Side-chain replacements in a nanobody against diamine N-acetyltransferase

The target is diamine N-acetyltransferase from an Anaerolineae bacterium: MALNLGDLYTGAHVKLTAPRAEDRESLARWSHDAEFQRLLFMNFVRPQPPDFFQLPKEEDNLKYIVFHLRTVSEEKFIGFANLWGFNWSSQSCMLAIGIGEPDFRGRGYGTEGLDLLVSYAFRELNMHRVGLVVFAFNERALHVYERYGFVHEGRIREGNYRDGSYFDVIQMGILRPEWEHRSKNG

The starting nanobody, numbered sequentially along its chain: QVQLVESGGGLVQPGGSLRLSCAASGSISNFPSMGWYRQAPGEQRESVASMIFEFSIEYADSVKGRFTISRDNAKNTVALQMNSLKPEDTAVYYCHALSFVYGIFLEYWGQGTQVTVSS

The two are predicted to dock like this:
């Protein structure tokens, strides 16, 4: 069986790329989008200047892996796809992903980026498990993760407070055998 | 600006116990990951214990069963209970916190507290 050398980083419409210094301008602009921030950030949100967003350092490569999502057609920076929380001996990690450009939300780019990121974790990093957390009120993200094959694993009751109400935080995960089964039955 | 301040280090005999504490100048619940690292003279800094939110805890193999990490949100601290200490546990222990925003990671480190296990 030959090594699969195809498209580890590149899907049909988006690709995983290294962060670039100019991306900080887009990250800052996205931080002014409170609705976007509140779907992703566990604590209070605020706008940030570009200099807040520092590029990853080389010595941190085993602690977290940062990809910026770009369109294949125009190299447009549209979102992020990260792995973190590694336990190398248990072959587990966490993910965080988001589409920051408004015109690219809800159009399948996030789902494709998720597949690239999860596939990278299983194929290149030899993970057994990939986990995530998501707010219960983030119905779009919950639907995307469930359809992809993520399983509910826990619920932090009232773990987030916004606009005078408490909301639950959902823990989800996917195991390598589940991911392999998903690929065959796709 | 976030600052992490460790306390609780000191000199202890083998088999003894110490409890390290780390206080953050901001809310401790702001950090998806908090934990402890240590560095012995001439060695690289290594992870000892980490806690992802309130539900995922990882320990280095060399400390499993002896060390316990906990988070006290009411006191805004993360603690490391160290039992059955051995001379090889001698090191400077650092509090560590990891935050992330939109695909970047922000690391915060304390100044460190010395733990010495000596007969």
């Amino acid at each position: 069986m030959a090594l699969n050398l195809g498209d580890l980083y590149t899907g049909a419409h988006v690709k995983l790329t290294a962060p670039r210094a100019e991306d900080r301008e887009s990250l800052a602009r996205w931080s002014h989008d409170a609705e976007f921030q509140r779907l992703l950030f566990m604590n209070f949100v605020r706008p940030q200047p570009p200099d807040f967003f520092q590029l990853p350092k080389e010595e941190d490569n085993l602690k977290y892996i940062v990809f910026h999502l770009r369109t294949v057609s125009e190299e447009k920076f549209i979102g992020f796809a990260n792995l973190w929380g590694f336990n190398w001996s248990s072959q587990s990690c966490m993910l965080a992903i988001g589409i920051g450009e408004p015109d690219f939300r809800g159009r399948g780019y996030g789902t494709e980026g998720l597949d690239l990121l999860v596939s990278y974790a299983f194929r290149e990093l030899n993970m057994h498990r990939v986990g995530l957390v998501v707010f219960a009120f983030n119905e779009r993200a919950l639907h995307v993760y469930e359809r992809y094959g993520f399983v509910h694993e826990g619920r932090i009751r009232e773990g987030n407070y916004r606009d005078g109400s408490y909301f639950d935080v959902i823990q989800m995960g996917i195991l390598r055998p589940e991911w392999e089964h998903r690929s065959k039955n796709g | 600006q976030v600052q992490l301040v460790e306390s609780g280090g000191g000199l202890v005999q083998p088999g003894g116990s110490l409890r390290l504490s780390c206080a953050a100048s901001g809310s401790i619940s702001n950090f998806p990951s908090m934990g402890w690292y240590r560095q012995a003279p001439g060695e690289q800094r290594e992870s000892v214990a980490s806690m992802i939110f309130e539900f995922s805890i990882e320990y280095a193999d060399s400390v499993k069963g002896r060390f316990t990490i906990s988070r006290d949100n009411a006191k805004n601290t993360v603690a490391l209970q160290m039992n059955s200490l051995k001379p090889e546990d001698t090191a400077v222990y650092y509090c560590h916190a990891l935050s992330f925003v939109y695909g970047i990671f922000l690391e915060y480190w304390g100044q460190g507290t010395q733990v010495t296990v000596s007969s």

All structures here are computed, and every effect on binding is a judgement from the modelled interface, not a measurement.

1. How does the starting nanobody, our first reference, respond to p.Pro32Ser in CDR1, p.Phe55Val in CDR2 and p.Phe105Asn in CDR3? Prediction: binding is much weaker. Originally, Pro32 rests on target Trp84, Phe55 on target Val133, Ile156 and Gln171, and Phe105 among target Tyr64, Val66, Asn82 and Trp84. The variant cannot be placed reliably. Lost nonpolar surface is a plausible cause, though no single replacement can be blamed.

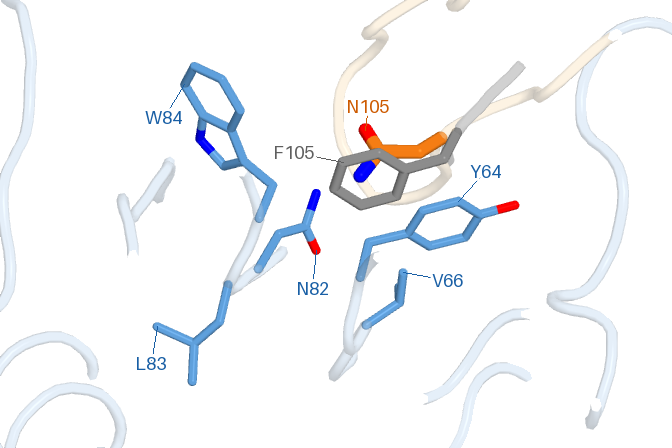
Binder p.Phe105Asn beside target Tyr64, Val66, Asn82 and Trp84, with the old side chain gray, the new one orange and target residues blue. Each close-up shows one of several predicted models, with close polar atoms joined by dashes; the text goes by what most predictions agree on, which may be fewer bonds.

2. What about p.Ile52Ser in CDR2 with p.Ile104Pro in CDR3? Prediction: the pair is strongly deleterious. Binder Ile52 lies against target Trp84 and Gly85, and Ile104 against target Phe53. No dependable pose emerges. Serine gives up hydrophobic bulk and proline constrains the backbone; either could matter.

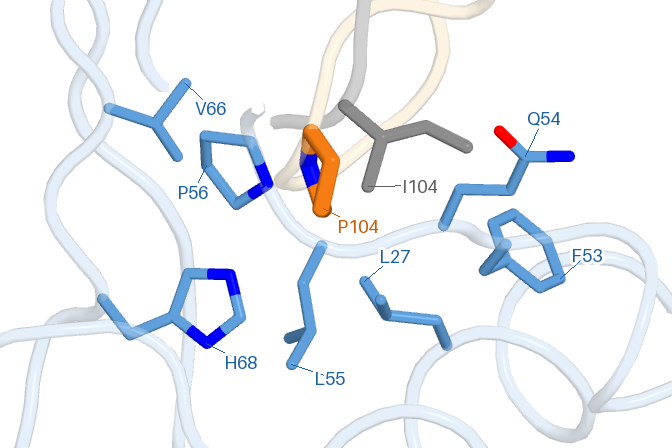
Binder p.Ile104Pro near target Leu27, Phe53, Gln54 and Pro56.

3. Suppose we introduce p.Phe53Leu in CDR2 along with p.Ile104Leu? Prediction: this variant scores below the reference. Binder Phe53 touches target Met42, Trp84 and Val133, while Ile104 meets the target's own Phe53. Both positions stay hydrophobic, but the pose becomes uncertain, leaving no new contacts to explain the decline.

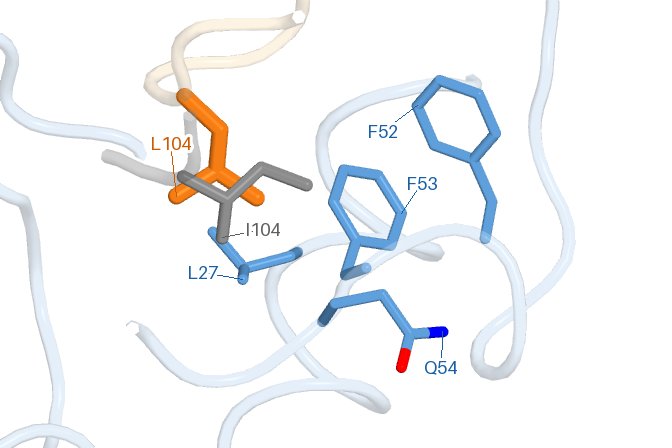
Binder p.Ile104Leu with target Leu27, Phe52, Phe53 and Gln54.

4. What does p.Ile52Leu do alone? Prediction: binding is weaker, and the complex is not modelled with confidence. Leucine matches isoleucine in size but branches farther from the backbone, so the fit against target Trp84 and Gly85 probably depends on shape as well as hydrophobicity.

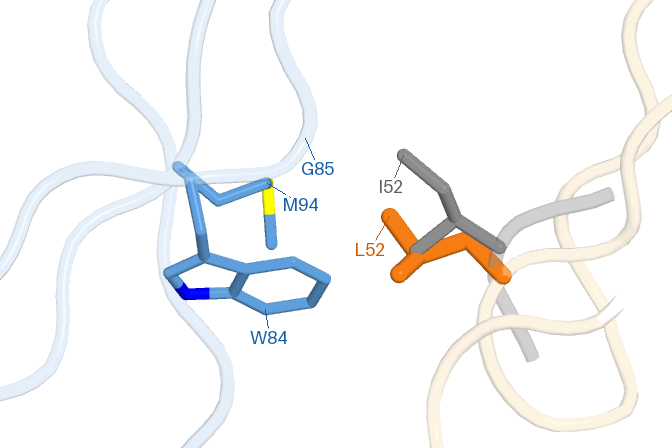
Binder p.Ile52Leu beside target Trp84, Gly85 and Met94.

5. How do p.Glu58Asn in CDR2 and p.Phe100Met in CDR3 fare together? Prediction: they are beneficial, and this variant becomes the reference. Binder Asn58 keeps glutamate's hydrogen bond to target Asn87, and Met100 keeps the contact with target Trp84. Elsewhere, binder Leu98 reaches target Trp84, Glu107 forms a hydrogen bond with target Tyr64, and Tyr102 exchanges target Gln37 for Leu27. Flexible methionine may let CDR3 settle, but the loss of charge at 58 could also contribute.

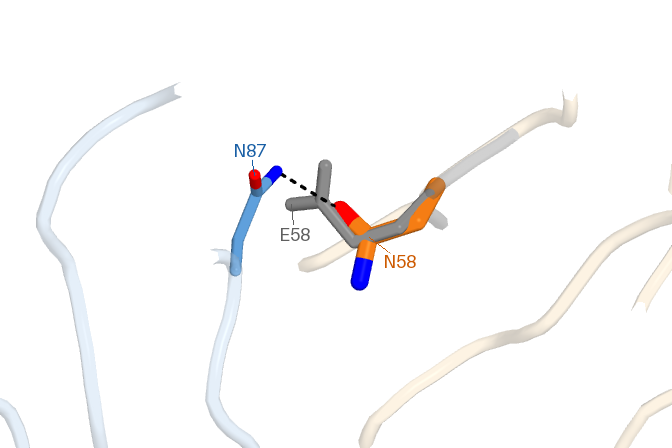
Binder p.Glu58Asn next to target Asn87.

6. What follows from p.Phe105Leu by itself? Prediction: binding is far weaker, with no trustworthy placement of the binder. Phe105 sits among target Tyr64, Val66, Asn82 and Trp84. Leucine is nonpolar too, which suggests that this partly aromatic site needs the size and flat face of the ring.

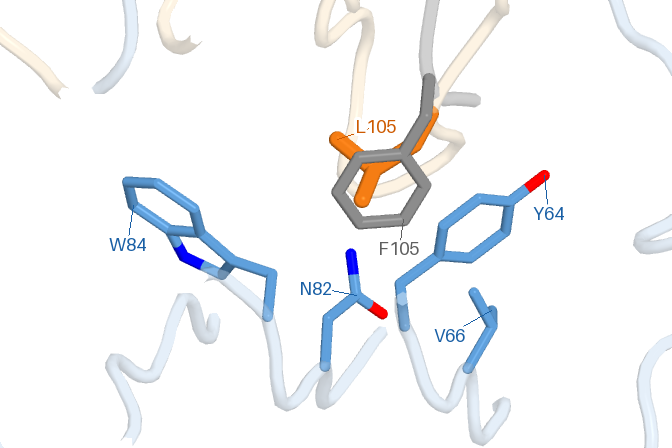
Binder p.Phe105Leu amid target Tyr64, Val66, Asn82 and Trp84.

7. And p.Phe53Leu on its own? Prediction: it is deleterious. Binder Phe53 spans target Met42, Trp84, Met94 and Val133, whereas leucine retains only Val133. Binder Ile52 and Leu98 also lose contacts, with target Met94 and Trp84 respectively, although Met100 gains target Ala96 and Tyr102 recovers target Gln37. In this background, leucine seems to leave the patch underfilled.

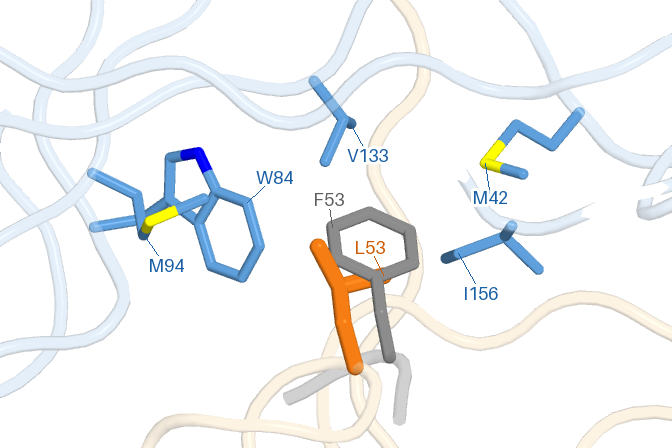
Binder p.Phe53Leu with target Met42, Trp84, Met94, Val133 and Ile156.

8. Where does p.Phe53Gly leave us? Prediction: the variant scores far below the reference and has no reliable pose. Glycine offers no side chain to target Met42, Trp84, Met94 or Val133, and it loosens the backbone. Both effects could explain a steeper fall than with leucine.

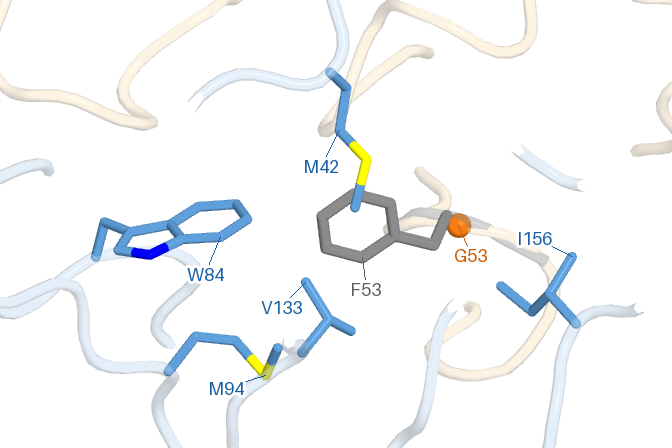
Binder p.Phe53Gly laid onto the reference pose, near target Met42, Trp84, Met94, Val133 and Ile156.

9. What happens with p.Leu98Trp and p.Phe105Tyr, both in CDR3? Prediction: binding is much weaker. In the reference, binder Leu98 and Phe105 both lean on target Tyr64 and Trp84. The variant's position is unresolved, but a bulky indole and an added hydroxyl might crowd that shared surface. Their effects cannot be separated.

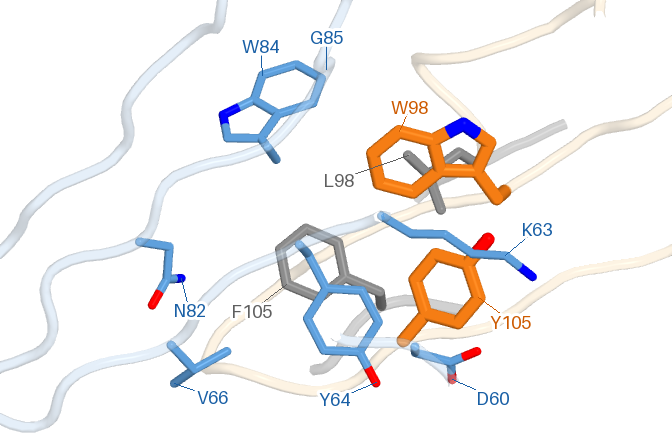
Binder p.Leu98Trp and p.Phe105Tyr around target Lys63, Tyr64, Val66, Asn82 and Trp84.

10. How does CDR3 respond to p.Met100Arg, p.Gly103Tyr and p.Phe105Tyr? Prediction: the combination is severely deleterious and yields no credible pose. Arginine puts a charge where binder Met100 meets target Trp84. Gly103 only grazes target Val66, Phe80 and Asn82, yet may have no room for a ring. Tyr105 recurs, again in company, so its own cost remains unknown.

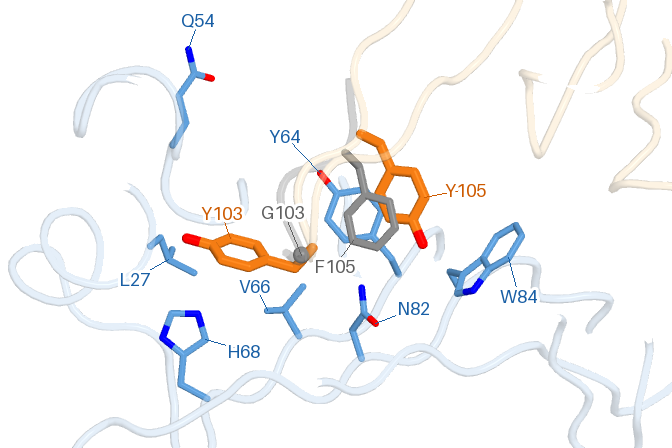
Binder p.Gly103Tyr and p.Phe105Tyr near target Leu27, Tyr64, Val66, Asn82 and Trp84.

11. What is the effect of p.Tyr102Leu in CDR3? Prediction: binding is much stronger, making this the new reference. Binder Leu102 keeps tyrosine's contacts with target Leu27, Trp30, Ser31, Phe36 and Phe53. It gives up target Leu40, Phe41 and Phe80, and a hydrogen bond to the Trp30 backbone. Meanwhile binder Gly103 gains a backbone hydrogen bond to target Asn82, Met100 reaches target Ala96, and Ile104 reaches target Leu27. A smaller, nonpolar side chain in this largely helical pocket apparently lets the whole loop seat better.

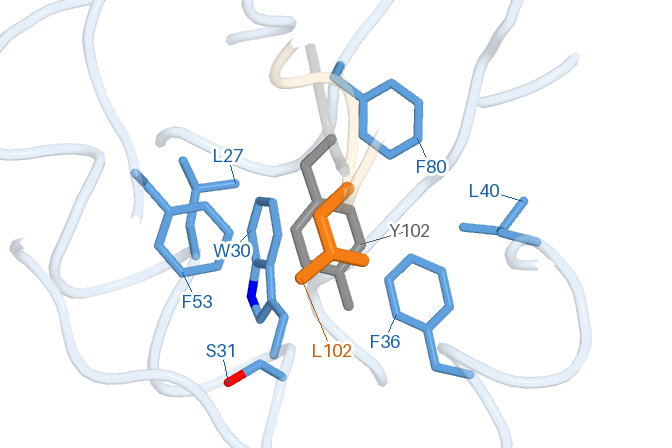
Binder p.Tyr102Leu among target Leu27, Trp30, Ser31, Phe36, Leu40, Phe53 and Phe80.

12. What do we get from p.Ser33Ile in CDR1 with p.Ile52Gln? Prediction: the variant scores below the reference. Binder Ile33 presses on target Trp84, which serine only brushed. Gln52 retains target Trp84 and Gly85 and adds a hydrogen bond to the Gly85 backbone, but loses Met94. The new bond may not repay the cost of burying a polar group, although Ile33 could also be responsible.

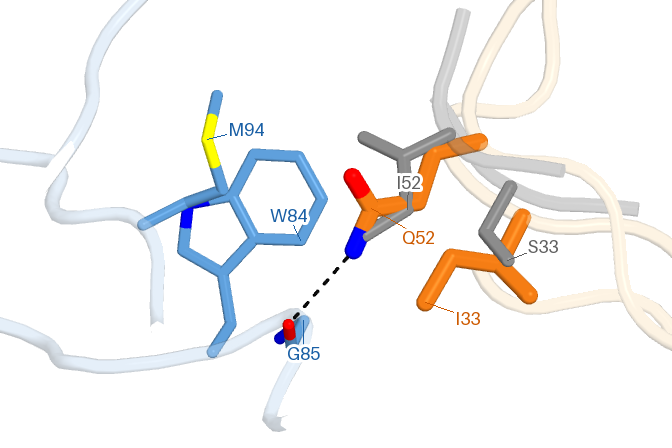
Binder p.Ser33Ile and p.Ile52Gln beside target Trp84, Gly85 and Met94.

13. Now take p.Pro32Ala, p.Phe55Val and, in CDR3, p.Ser99Glu: what changes? Prediction: the set is neutral, so the reference stands. Binder Ala32 still touches target Trp84, while Val55 keeps target Gln171 but loses Val133 and Ile156. Glu99 lies against target Phe41, which serine scarcely reached, and hydrogen-bonds to target Asn43, as does binder Asn30. These gains may offset the missing ring.

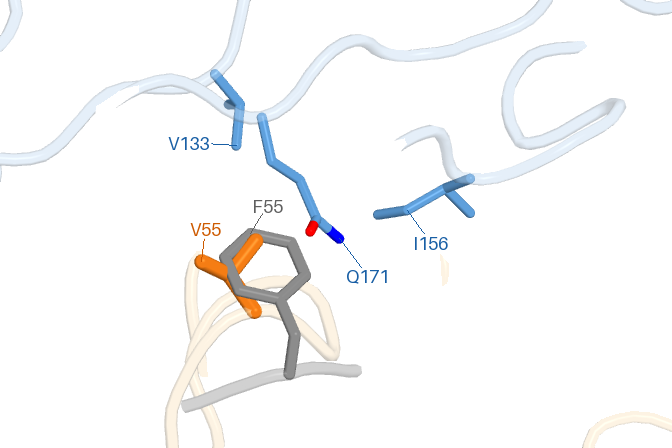
Binder p.Phe55Val with target Val133, Ile156 and Gln171.

14. How does p.Phe53Leu fare alongside p.Leu98Gln? Prediction: binding is far weaker. Binder Leu53 holds target Val133 but loses Met42 and Trp84. Gln98 merely skims target Lys63 and Tyr64, where leucine rested on Tyr64 and Trp84, and binder Ile52 leaves target Met94. Stripping nonpolar cover from Trp84 through both loops probably explains the drop.

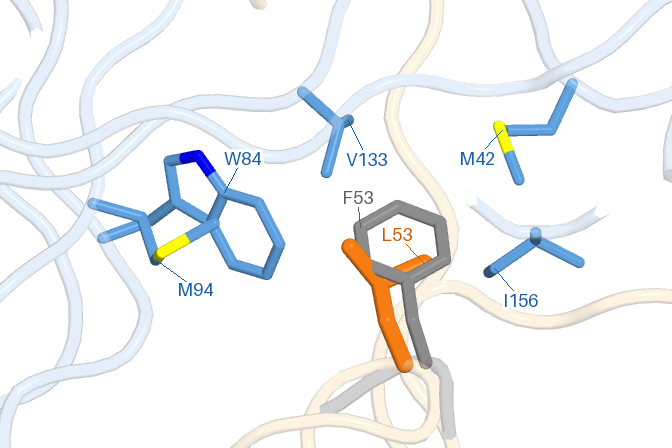
Binder p.Phe53Leu against target Met42, Trp84, Met94, Val133 and Ile156.

15. What does p.Asn30Ser do in CDR1? Prediction: it scores level with the reference and is not retained. Binder Asn30 touches target Met42 and makes a backbone hydrogen bond to Asn43. Serine contacts both without that bond, and binder Ser27 loses target Phe44. Either small polar residue seems acceptable beside this target loop.

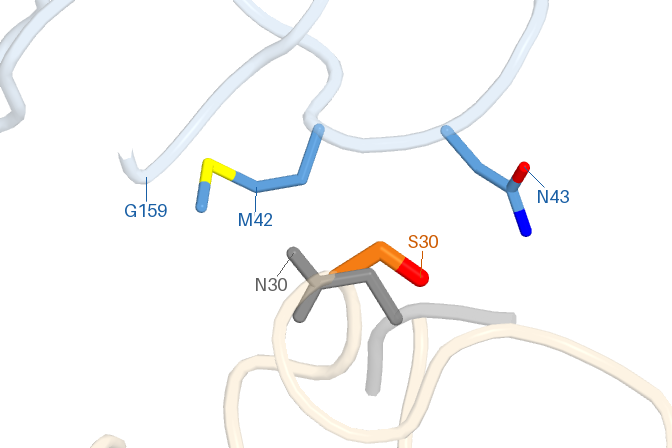
Binder p.Asn30Ser near target Met42, Asn43 and Gly159.

16. What if p.Phe55Asn accompanies p.Met100Phe? Prediction: the pair is deleterious. Binder Asn55 hydrogen-bonds to target Gln171 but abandons Val133 and Ile156, while Phe100 touches target Trp84 and Ala96 just as methionine does. Lost hydrophobic contact at 55 could matter, but valine gave up the same partners in a neutral variant, so the returning ring at 100 is also a suspect.

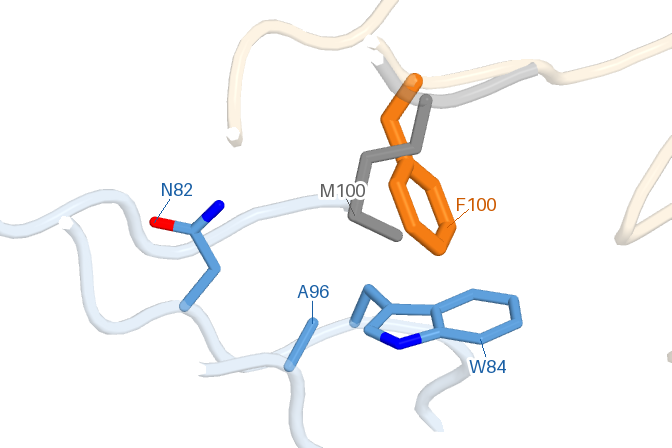
Binder p.Met100Phe beside target Asn82, Trp84 and Ala96.

17. What comes of combining p.Asn30Ser, p.Phe53Leu and p.Ile104Leu? Prediction: binding is stronger, and all three are carried forward. Binder Ser30 rests on target Asn43. Leu53 keeps target Met42 and Val133 and trades Trp84 for Ile156, which binder Glu54 now also touches. Leu104 keeps target Phe53 and trades Leu27 for Phe52. Binder contacts from Ser27, Ile52 and Met100 to target Phe44, Gly85 and Ala96, respectively, disappear. The same two leucines scored below the starting nanobody in variant 3, so their value seems to depend on Ser30 or the replacements adopted since; none can be credited alone.

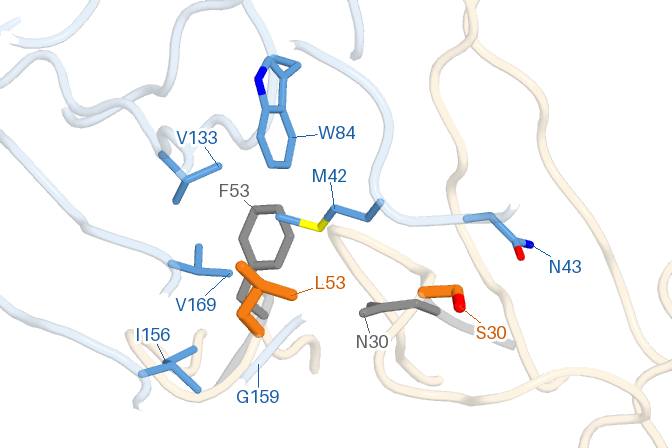
Binder p.Asn30Ser and p.Phe53Leu with target Met42, Asn43, Trp84, Val133 and Ile156.

Variant 17 is the best overall, with a confidently modelled interface and predicted binding far stronger than at the start. It carries p.Asn30Ser, p.Phe53Leu, p.Glu58Asn, p.Phe100Met, p.Tyr102Leu and p.Ile104Leu: QVQLVESGGGLVQPGGSLRLSCAASGSISSFPSMGWYRQAPGEQRESVASMILEFSINYADSVKGRFTISRDNAKNTVALQMNSLKPEDTAVYYCHALSMVLGLFLEYWGQGTQVTVSS

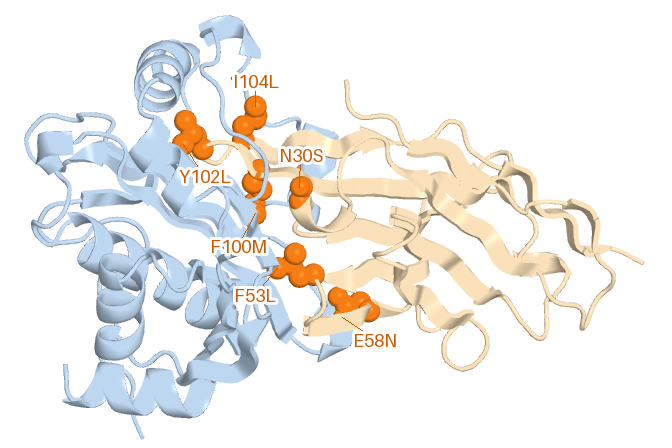
The whole final complex, with the target pale blue, the binder pale orange and side chains that differ from the start as orange spheres.

What, then, does this target want? The predictions favor nonpolar cover of target Trp84, supplied by binder Pro32, Ile52, Leu98, Met100 and Phe105. They particularly favor phenylalanine at 105 and isoleucine at 52, since even leucine scores lower at each. At binder 102, they strongly prefer leucine to tyrosine for the pocket around target Leu27, Trp30 and Phe36. Binder Val101, Leu104 and Leu106 cover the neighboring aromatic surface at target Phe52 and Phe53.

In CDR2, the predictions favor hydrophobic side chains at 53 and 55, facing target Val133 and Ile156, with leucine at 53 scoring well only in the final combination. Polar contacts complete the modelled interface: binder Asn58 with target Asn87, the Gly103 backbone with target Asn82, and Glu107 with target Tyr64 and, through a salt bridge, Lys63.

The predictions argue against glycine at binder 53. On the less certain evidence of combined replacements, they also disfavor polar side chains at 52, 98, 100 and 105, extra bulk at 98 or 103, and proline at 104. Throughout, a good nonpolar fit appears to count for more than an added side-chain hydrogen bond.